The starting design was an antibody Fv paired with ParE, a plasmid stabilization system protein from an unclassified Flavobterium. It had no well-defined position on this target. All complex structures here were computed, and effects on binding were estimated from the modelled interfaces rather than measured.

Target: MEKNLKVVWTDTAKNHLKTIFNYYKEKSIQGANNIKSEILGTTKNIHFREQYQRDEIEPEYRRIIVRDYKILYFVKDEVIYISKIFSTKRNL

Starting design: VH: QVQLVQSGAEVKKPGASVKLSCKASGFTLRSSDISWVRQAPGQGLEWMGEIFSKRGKTNYAQKFQGRVTITADTSTSTAYMELSSLRSEDTAVYYCARENFLFSSGESGVPALTLDSWGQGTLVTVSS VL: DIQMTQSPSSLSASVGDKVTITCHASQGISDDLAWYQQKPGKAPKPLIYAASNLQSGVPSRFSGGGSGADYTLTISSLQPEDFATYYCQQYYDLPLTFGQGTKVEIK

A model of the two together, with the target as the first chain:
Amino acid sequence: MEKNLKVVWTDTAKNHLKTIFNYYKEKSIQGANNIKSEILGTTKNIHFREQYQRDEIEPEYRRIIVRDYKILYFVKDEVIYISKIFSTKRNL
Amino acid sequence: QVQLVQSGAEVKKPGASVKLSCKASGFTLRSSDISWVRQAPGQGLEWMGEIFSKRGKTNYAQKFQGRVTITADTSTSTAYMELSSLRSEDTAVYYCARENFLFSSGESGVPALTLDSWGQGTLVTVSS
Amino acid sequence: DIQMTQSPSSLSASVGDKVTITCHASQGISDDLAWYQQKPGKAPKPLIYAASNLQSGVPSRFSGGGSGADYTLTISSLQPEDFATYYCQQYYDLPLTFGQGTKVEIK
């Protein structure tokens, strides 16, 4: 049984989540908290390097879809790095 | 260094209005949100409202709805709060504070919204 | 509105004591809770965010805990500079609301 890999956020991904949070917060703080929790819950459940498929555009990353957001991660030295989060439908 | 510098103390009569300023430095006001919080003498903290500086959208606590106006001028990096129809119970120290989205220093990263930088406060005294 | 109730309203303790302050929310707030320290004549200073995470520069004797509707702030070994009033604050929903405060006095 493979052991769960540690999940670490890059500064770039942290800033992306901040931008997303602030976008929703302008509408409602509860909506912002909901998307925050959904993204964090999804990334917390990444345990294995090949758990999600490779991104078609940037295949060095693996991708997760949450609503219309794409979350990109890669694995290095047995650590999962959350690297980018961006909207597939809007610029934020 | 993040800093919020507020305008000086005010003395007002009942029925008047007051407009307080909060000048930001060390961060970009356009990309930040500002809360206003007051504290009556010997009392706790009371949130009045906030402004999303980029688009100027505001949210006010219902207690102040109709009496408070919060604005921001991103060209001068200054937020404002105006309170009208002043009463003696509006005597308080008024703070502006930056709302910030933080990640913990831990590897898992736990984001939070906090009031992470506060102005020095402005005393408004309402007396006849 | 989410009401925040702190206990106790005040306390006296000796240097070196363990102090625990509780904060009860009128509904679950999903760890969207901050703690602030305020000394007389000063603006509040953030201590803890997301229920349990120390703000940068805050001594490790401070810790936060709890979940759901019930949260705690603990000072493991009270120091003279910890004389202050402490506030919890929820940011789960608007309006943002604070507890009424807990005044900590050093014997």
């Amino acid at each position: 049984m493979e052991k769960n890999l540690k999940v670490v956020w890059t500064d770039t991904a942290k800033n992306h989540l901040k931008t997303i949070f602030n976008y929703y917060k302008e509408k409602s703080i509860q909506g912002a908290n909901n998307i925050k929790s959904e993204i964090l819950g999804t990334t917390k459940n990444i345990h294995f390097r090949e758990q999600y498929q490779r991104d078609e555009i940037e295949p060095e990353y693996r991708r997760i879809i949450v609503r219309d957001y794409k979350i990109l991660y890669f694995v290095k030295d047995e650590v999962i790095y959350i690297s980018k989060i961006f909207s597939t439908k809007r610029n934020l | 260094q993040v800093q919020l510098v507020q305008s000086g103390a005010e003395v007002k009569k009942p029925g008047a209005s007051v407009k307080l300023s909060c000048k930001a430095s060390g961060f970009t006001l356009r990309s930040s949100d500002i809360s206003w919080v007051r504290q009556a003498p010997g009392q706790g903290l009371e949130w009045m409202g906030e402004i999303f500086s980029k688009r100027g959208k505001t949210n006010y606590a219902q207690k102040f709805q109709g009496r408070v106006t919060i604005t921001a001028d991103t060209s001068t990096s200054t937020a404002y709060m105006e309170l009208s129809s002043l009463r003696s119970e509006d005597t308080a120290v008024y703070y502006c504070a930056r709302e910030n989205f933080l990640f913990s220093s831990g590897e898992s990263g736990v984001p939070a919204l906090t009031l992470d930088s506060w102005g020095q406060g402005t005393l408004v005294t309402v007396s006849s | 509105d989410i009401q925040m109730t702190q206990s106790p309203s005040s306390l006296s303790a000796s240097v070196g004591d363990k102090v625990t302050i509780t904060c009860h929310a009128s509904q679950g707030i999903s760890d969207d809770l901050a703690w602030y320290q305020q000394k007389p004549g000063k603006a509040p200073k953030p201590l803890i965010y997301a229920a349990s995470n120390l703000q940068s520069g805050v001594p490790s004797r401070f810790s936060g805990g709890g979940s759901g509707a019930d949260y705690t702030l603990t000072i493991s070994s009270l120091q003279p500079e910890d004389f202050a009033t402490y506030y919890c604050q929820q940011y789960y929903d608007l309006p943002l609301t604070f507890g009424q405060g807990t005044k900590v006095e050093i014997k």

Heavy-chain residues carry the prefix H:, light-chain residues L:, and target residues no prefix. Numbering is sequential along each chain and follows no antibody scheme.

## H:R55I

This replacement exchanged a long, positive CDR-H2 side chain, whose contacts were uncertain, for a branched hydrophobic one. The variant was a poorer predicted binder, so the starting design remained the current lead. It too lacked a reliable placement, leaving no contacts to explain the difference.

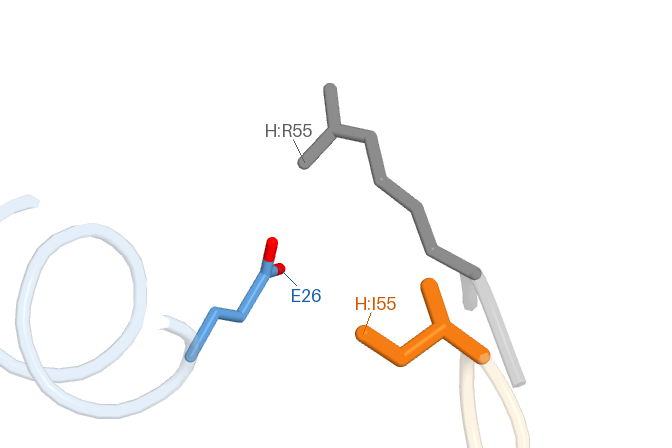
H:R55I near E26, with the old side chain in gray, the new one in orange and the target in blue. Each close-up shows one of several predicted models, with close polar atoms joined by dashes; only those that persist from model to model count as bonds in the text.

## H:T114V

In CDR-H3, a threonine with no assignable contacts became valine, trading a hydroxyl for a methyl group. Predicted binding was stronger, and the variant became the current lead. The Fv now had a defined position, although H:V114 made no consistent contact with the target. The effect may have been indirect, through the shape or internal packing of the loop.

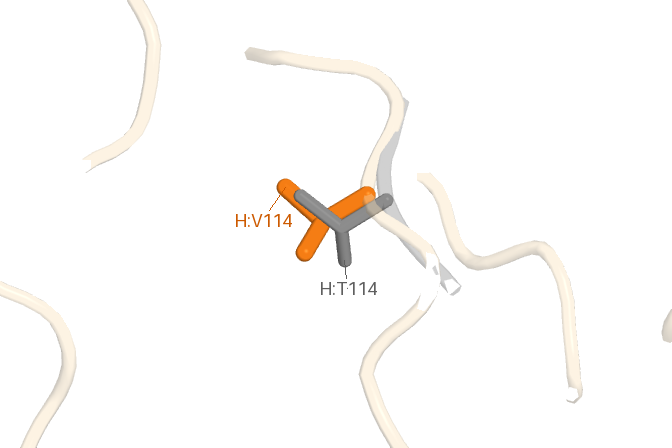
H:T114V, with no target residue near enough to show.

## H:S108R

H:S108 in CDR-H3, which hydrogen-bonded to the backbone of the strand residue V7, was replaced with arginine. This was predicted to diminish binding greatly and was not kept. The complex could no longer be modelled with confidence. Serine can sit close against a strand, where the much longer arginine probably could not reproduce its hydrogen bond.

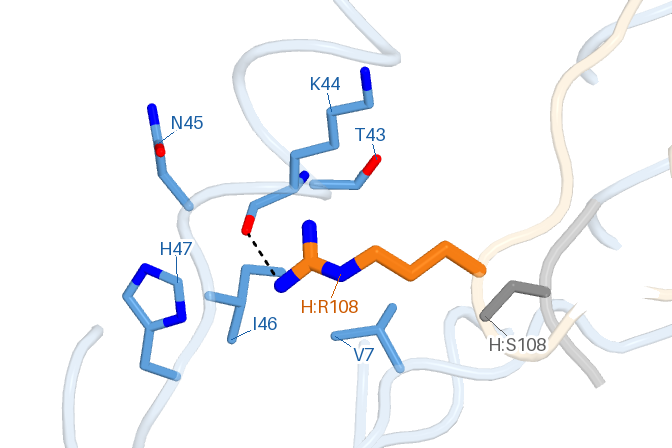
H:S108R with V7 and the target stretch from T43 to H47.

## H:E107S

Serine replaced H:E107, a CDR-H3 residue that lay against K6 and V8 and formed a salt bridge with K6. Predicted binding was about the same, and the current lead kept glutamate. The serine still touched K6 but lacked the salt bridge and the V8 contact, suggesting that neither contributed much.

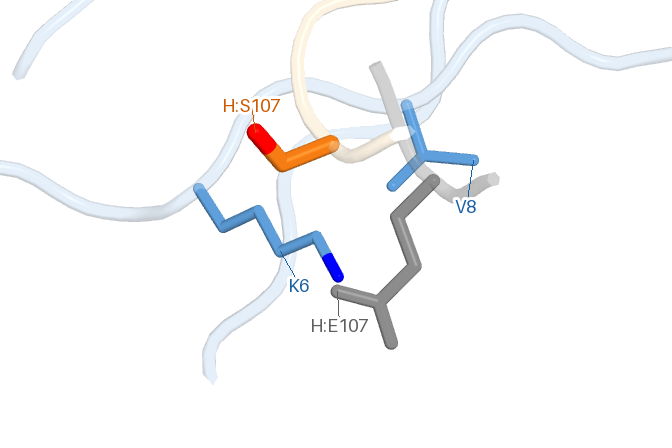
H:E107S beside K6 and V8.

## H:F103N

The ring of H:F103 in CDR-H3 rested against W9, K14 and L17 before its replacement with asparagine. The result was a far poorer predicted binder and was set aside. No dependable binding arrangement emerged. A small polar amide was probably unable to cover the nonpolar surface formed by tryptophan, leucine and the lysine's carbon chain.

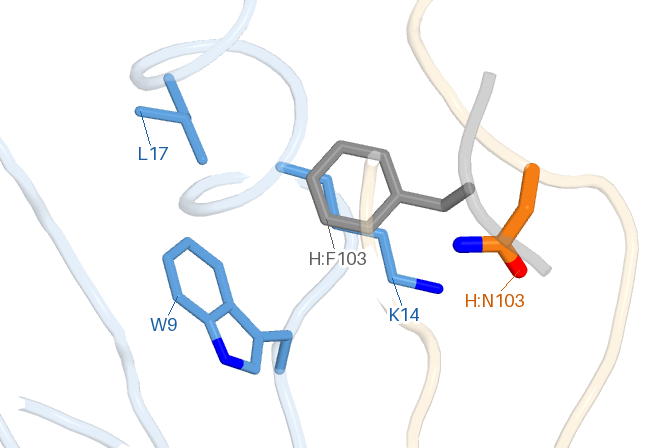
H:F103N with W9, K14 and L17.

## L:Y92T

Threonine replaced L:Y92 in CDR-L3, which lay against Q30, hydrogen-bonded to it, and bonded to N33 through its own backbone. Predicted binding hardly changed, and the tyrosine stayed. Threonine lost the Q30 contacts but preserved the bond to N33, which needs no particular side chain. The tyrosine ring therefore seemed dispensable.

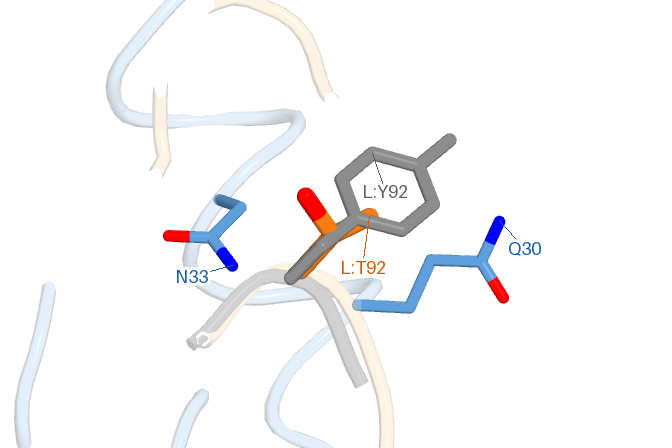
L:Y92T beside Q30 and N33.

## H:F103H

This variant put histidine in place of H:F103, the ring in contact with W9, K14 and L17. Predicted binding was much weaker, so the current lead stood. The position of the Fv became uncertain. Histidine is aromatic but smaller and more polar than phenylalanine, suggesting that a flat ring alone was not enough for this patch.

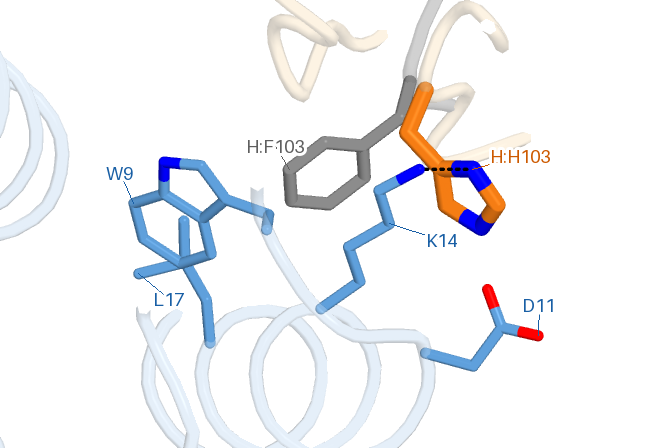
H:F103H with W9, D11, K14 and L17.

## H:F101W

H:F101 in CDR-H3, which sat among the helical residues L17, K18, F21 and K36, was enlarged to tryptophan. The replacement was predicted to diminish binding sharply and was dropped. The variant had no trustworthy placement from which to read new contacts. The space may have fitted phenylalanine too closely to admit a fused double ring.

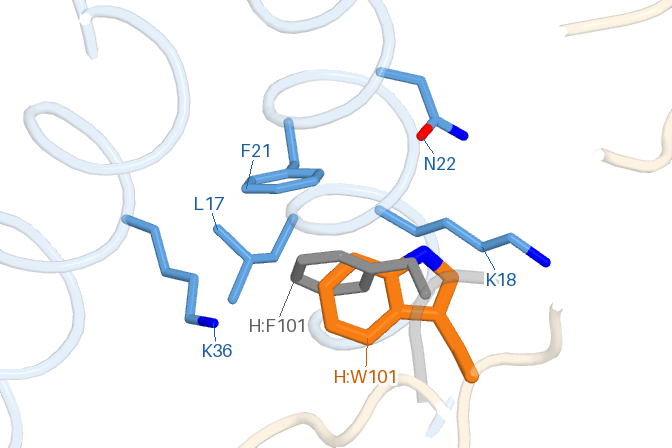
H:F101W among L17, K18, F21, N22 and K36.

## H:E107D

Aspartate shortened H:E107, which touched V8 and paired with K6, while preserving its charge. The variant was a comparable predicted binder and was not adopted. It kept the packing and salt bridge with K6 but lost V8, while H:K57 came to rest against E26. Together with the serine variant, this pointed to a tolerant position.

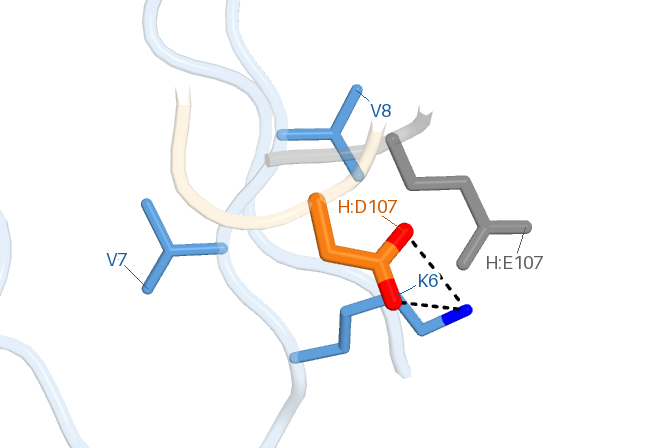
H:E107D alongside K6, V7 and V8.

## H:F103R

Arginine took the place of H:F103 at the patch formed by W9, K14 and L17. This made a much poorer predicted binder, and phenylalanine was retained. The Fv could not be placed reliably. As with asparagine and histidine, loss of hydrophobic packing was the likely cause, perhaps compounded by a positive charge near K14.

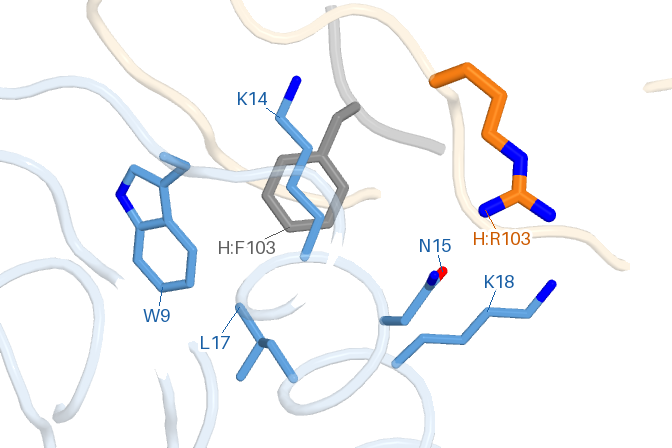
H:F103R, overlaid on the pose of the current lead, with W9, K14, N15, L17 and K18.

## L:L94D

L:L94 in CDR-L3, which leaned on I29, was replaced with aspartate. The change was predicted to boost binding and joined H:T114V in the current lead. Aspartate still touched I29, and neighbouring L:D93 gained contact with Q30. A carboxylate is not an obvious partner for isoleucine, so the benefit may have come from a small shift of the loop or from general attraction to this lysine-rich face.

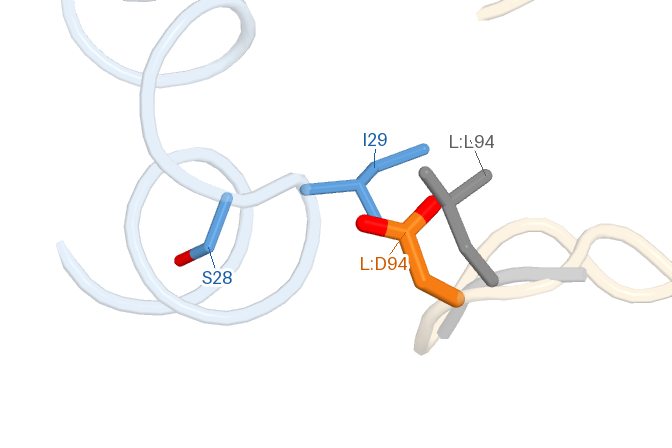
L:L94D next to S28 and I29.

## H:S32A

Alanine removed the hydroxyl of H:S32, a CDR-H1 residue with no persistent target contact. Predicted binding was essentially unchanged, and the replacement was left out. Alanine also stayed clear of the target. Elsewhere, L:D32 gained contact with N33, apparently to little effect.

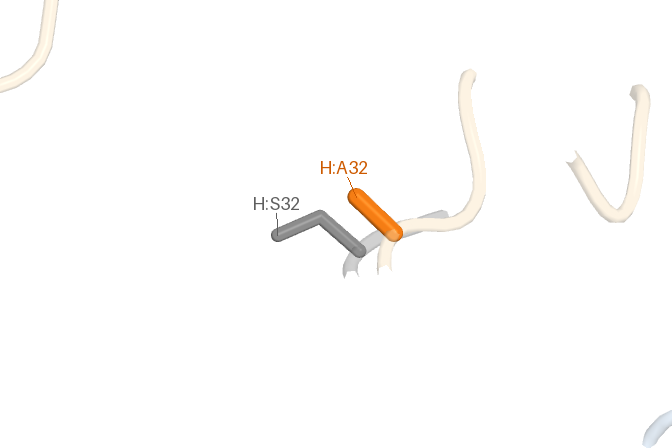
H:S32A, with no target residue within drawing range.

## H:A112G

H:A112 in CDR-H3 had no regular contact with the target and was replaced with glycine. Predicted binding was much stronger, making this variant the current lead. Glycine had no regular contact either, and a salt bridge between H:E50 and K25 disappeared, so the contacts did not explain the gain. Glycine allows backbone angles that are unfavorable for alanine and may have let the loop settle with less strain.

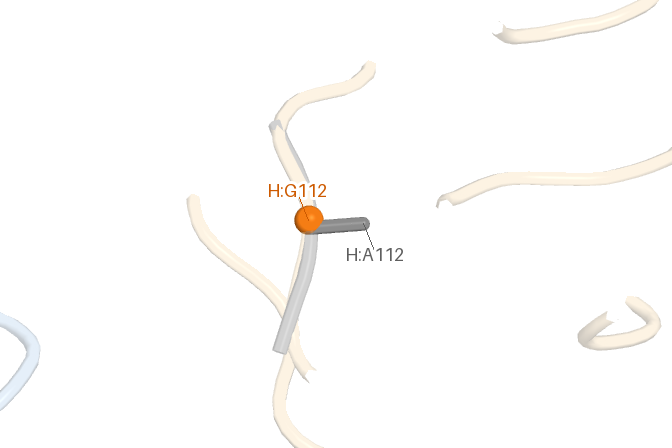
H:A112G, with no target residue close enough to appear.

## H:L113V

The next CDR-H3 residue, H:L113, lay against F21 and K25 and was shortened to valine. The variant was a far poorer predicted binder and was discarded. Valine touched F21 but no longer K25. Leucine's extra reach probably mattered, and valine's branching next to the backbone may also have disturbed the loop.

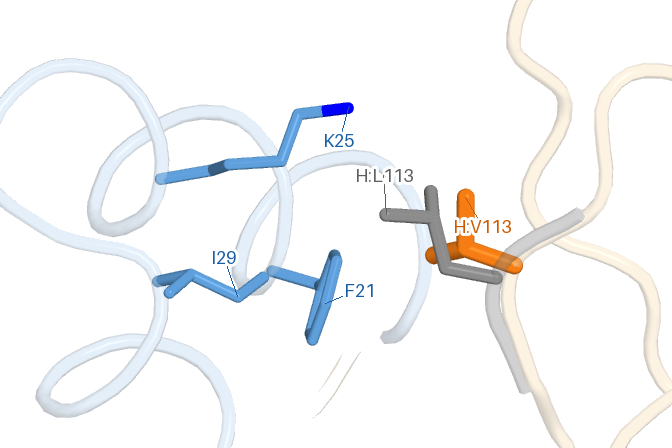
H:L113V with F21, K25 and I29.

## H:S104D

Aspartate replaced H:S104 in CDR-H3, whose backbone hydrogen-bonded to K14. There was little change in predicted binding, and the current lead kept serine. The aspartate only grazed K14, while H:E107 lost its packing and salt bridge with K6. The added charge formed no salt bridge of its own, and the K6 pairing again appeared to matter little.

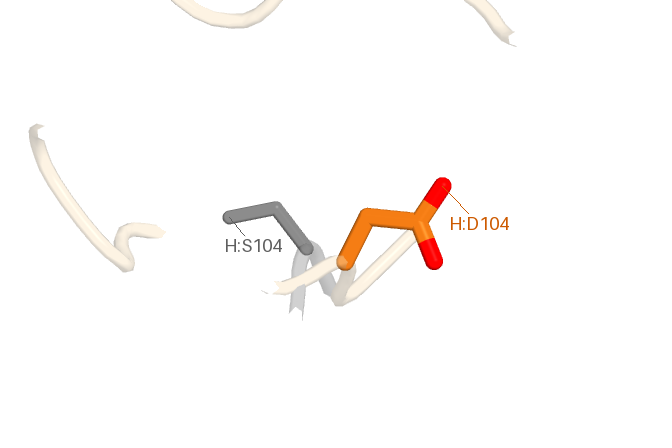
H:S104D, with no target residue sufficiently near to be drawn.

## H:F52E

H:F52 in CDR-H2, whose ring lay across K25 and E26, became glutamate. This was predicted to diminish binding substantially and was not carried forward. Glutamate lost the K25 contact and stayed against E26, bringing like charges together. Repulsion and lost ring packing probably outweighed the return of the salt bridge between H:E50 and K25.

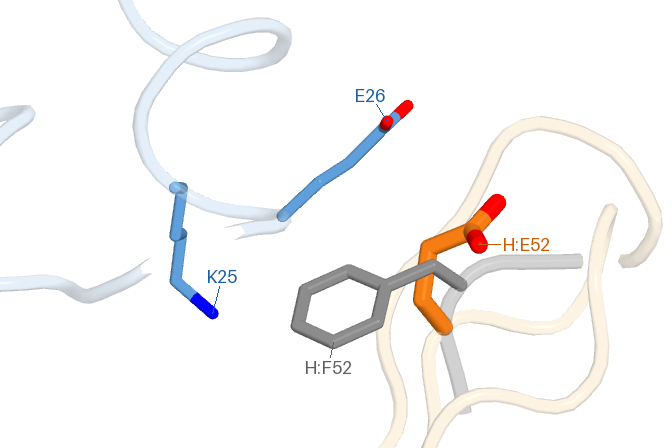
H:F52E beside K25 and E26.

## H:F103N on the updated lead

Asparagine again replaced H:F103, which in the current lead touched L40 as well as W9, K14 and L17. Predicted binding was far weaker, and the variant was rejected. This time the complex remained well defined, with asparagine touching only K14. H:E50 regained its salt bridge with K25 and L:D94 its contact with I29, but these apparently could not offset the loss of W9, L17 and L40.

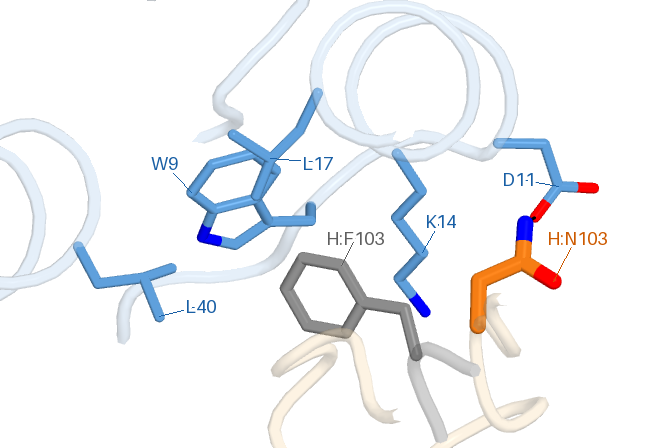
H:F103N with W9, D11, K14, L17 and L40.

## The resulting design

The best design overall carried H:T114V, L:L94D and H:A112G. It was a far better predicted binder than the starting design and had a confidently modelled interface.

Final design: VH: QVQLVQSGAEVKKPGASVKLSCKASGFTLRSSDISWVRQAPGQGLEWMGEIFSKRGKTNYAQKFQGRVTITADTSTSTAYMELSSLRSEDTAVYYCARENFLFSSGESGVPGLVLDSWGQGTLVTVSS VL: DIQMTQSPSSLSASVGDKVTITCHASQGISDDLAWYQQKPGKAPKPLIYAASNLQSGVPSRFSGGGSGADYTLTISSLQPEDFATYYCQQYYDDPLTFGQGTKVEIK

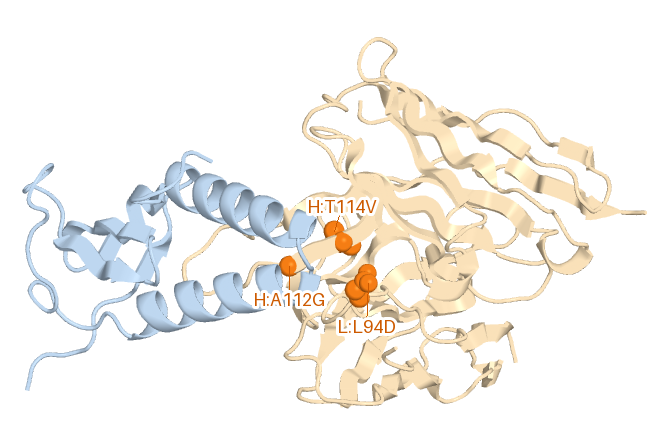
The whole final complex, with the target in pale blue, the binder in pale orange and the side chains changed from the start as orange spheres.

## What the predictions favored

The predictions favored a hydrophobic CDR-H3 lying mainly against the target's helices. This meant phenylalanine at H:101 against L17, K18, F21 and K36, phenylalanine at H:103 against W9, K14, L17 and L40, and leucine at H:113 reaching F21 and K25. They also favored the ring of H:F52 over K25 and E26, and serine over arginine at H:108.

Polar contacts surrounded this core. H:D33 and H:E99 paired with K25, L:D32 with K36 and H:R55 with E26, while H:N100 hydrogen-bonded to K18 and the CDR-L3 backbone to N33. Most of these were not tested individually. The gains came from glycine at H:112 and valine at H:114, which probably shaped the loop, and from aspartate at L:94. Positions H:32, H:104, H:107 and L:92 tolerated the replacements tried.

The predictions argued against polar or charged residues at H:103, a larger ring at H:101, a shorter side chain at H:113, a long basic one at H:108, and a negative charge at H:52 beside E26.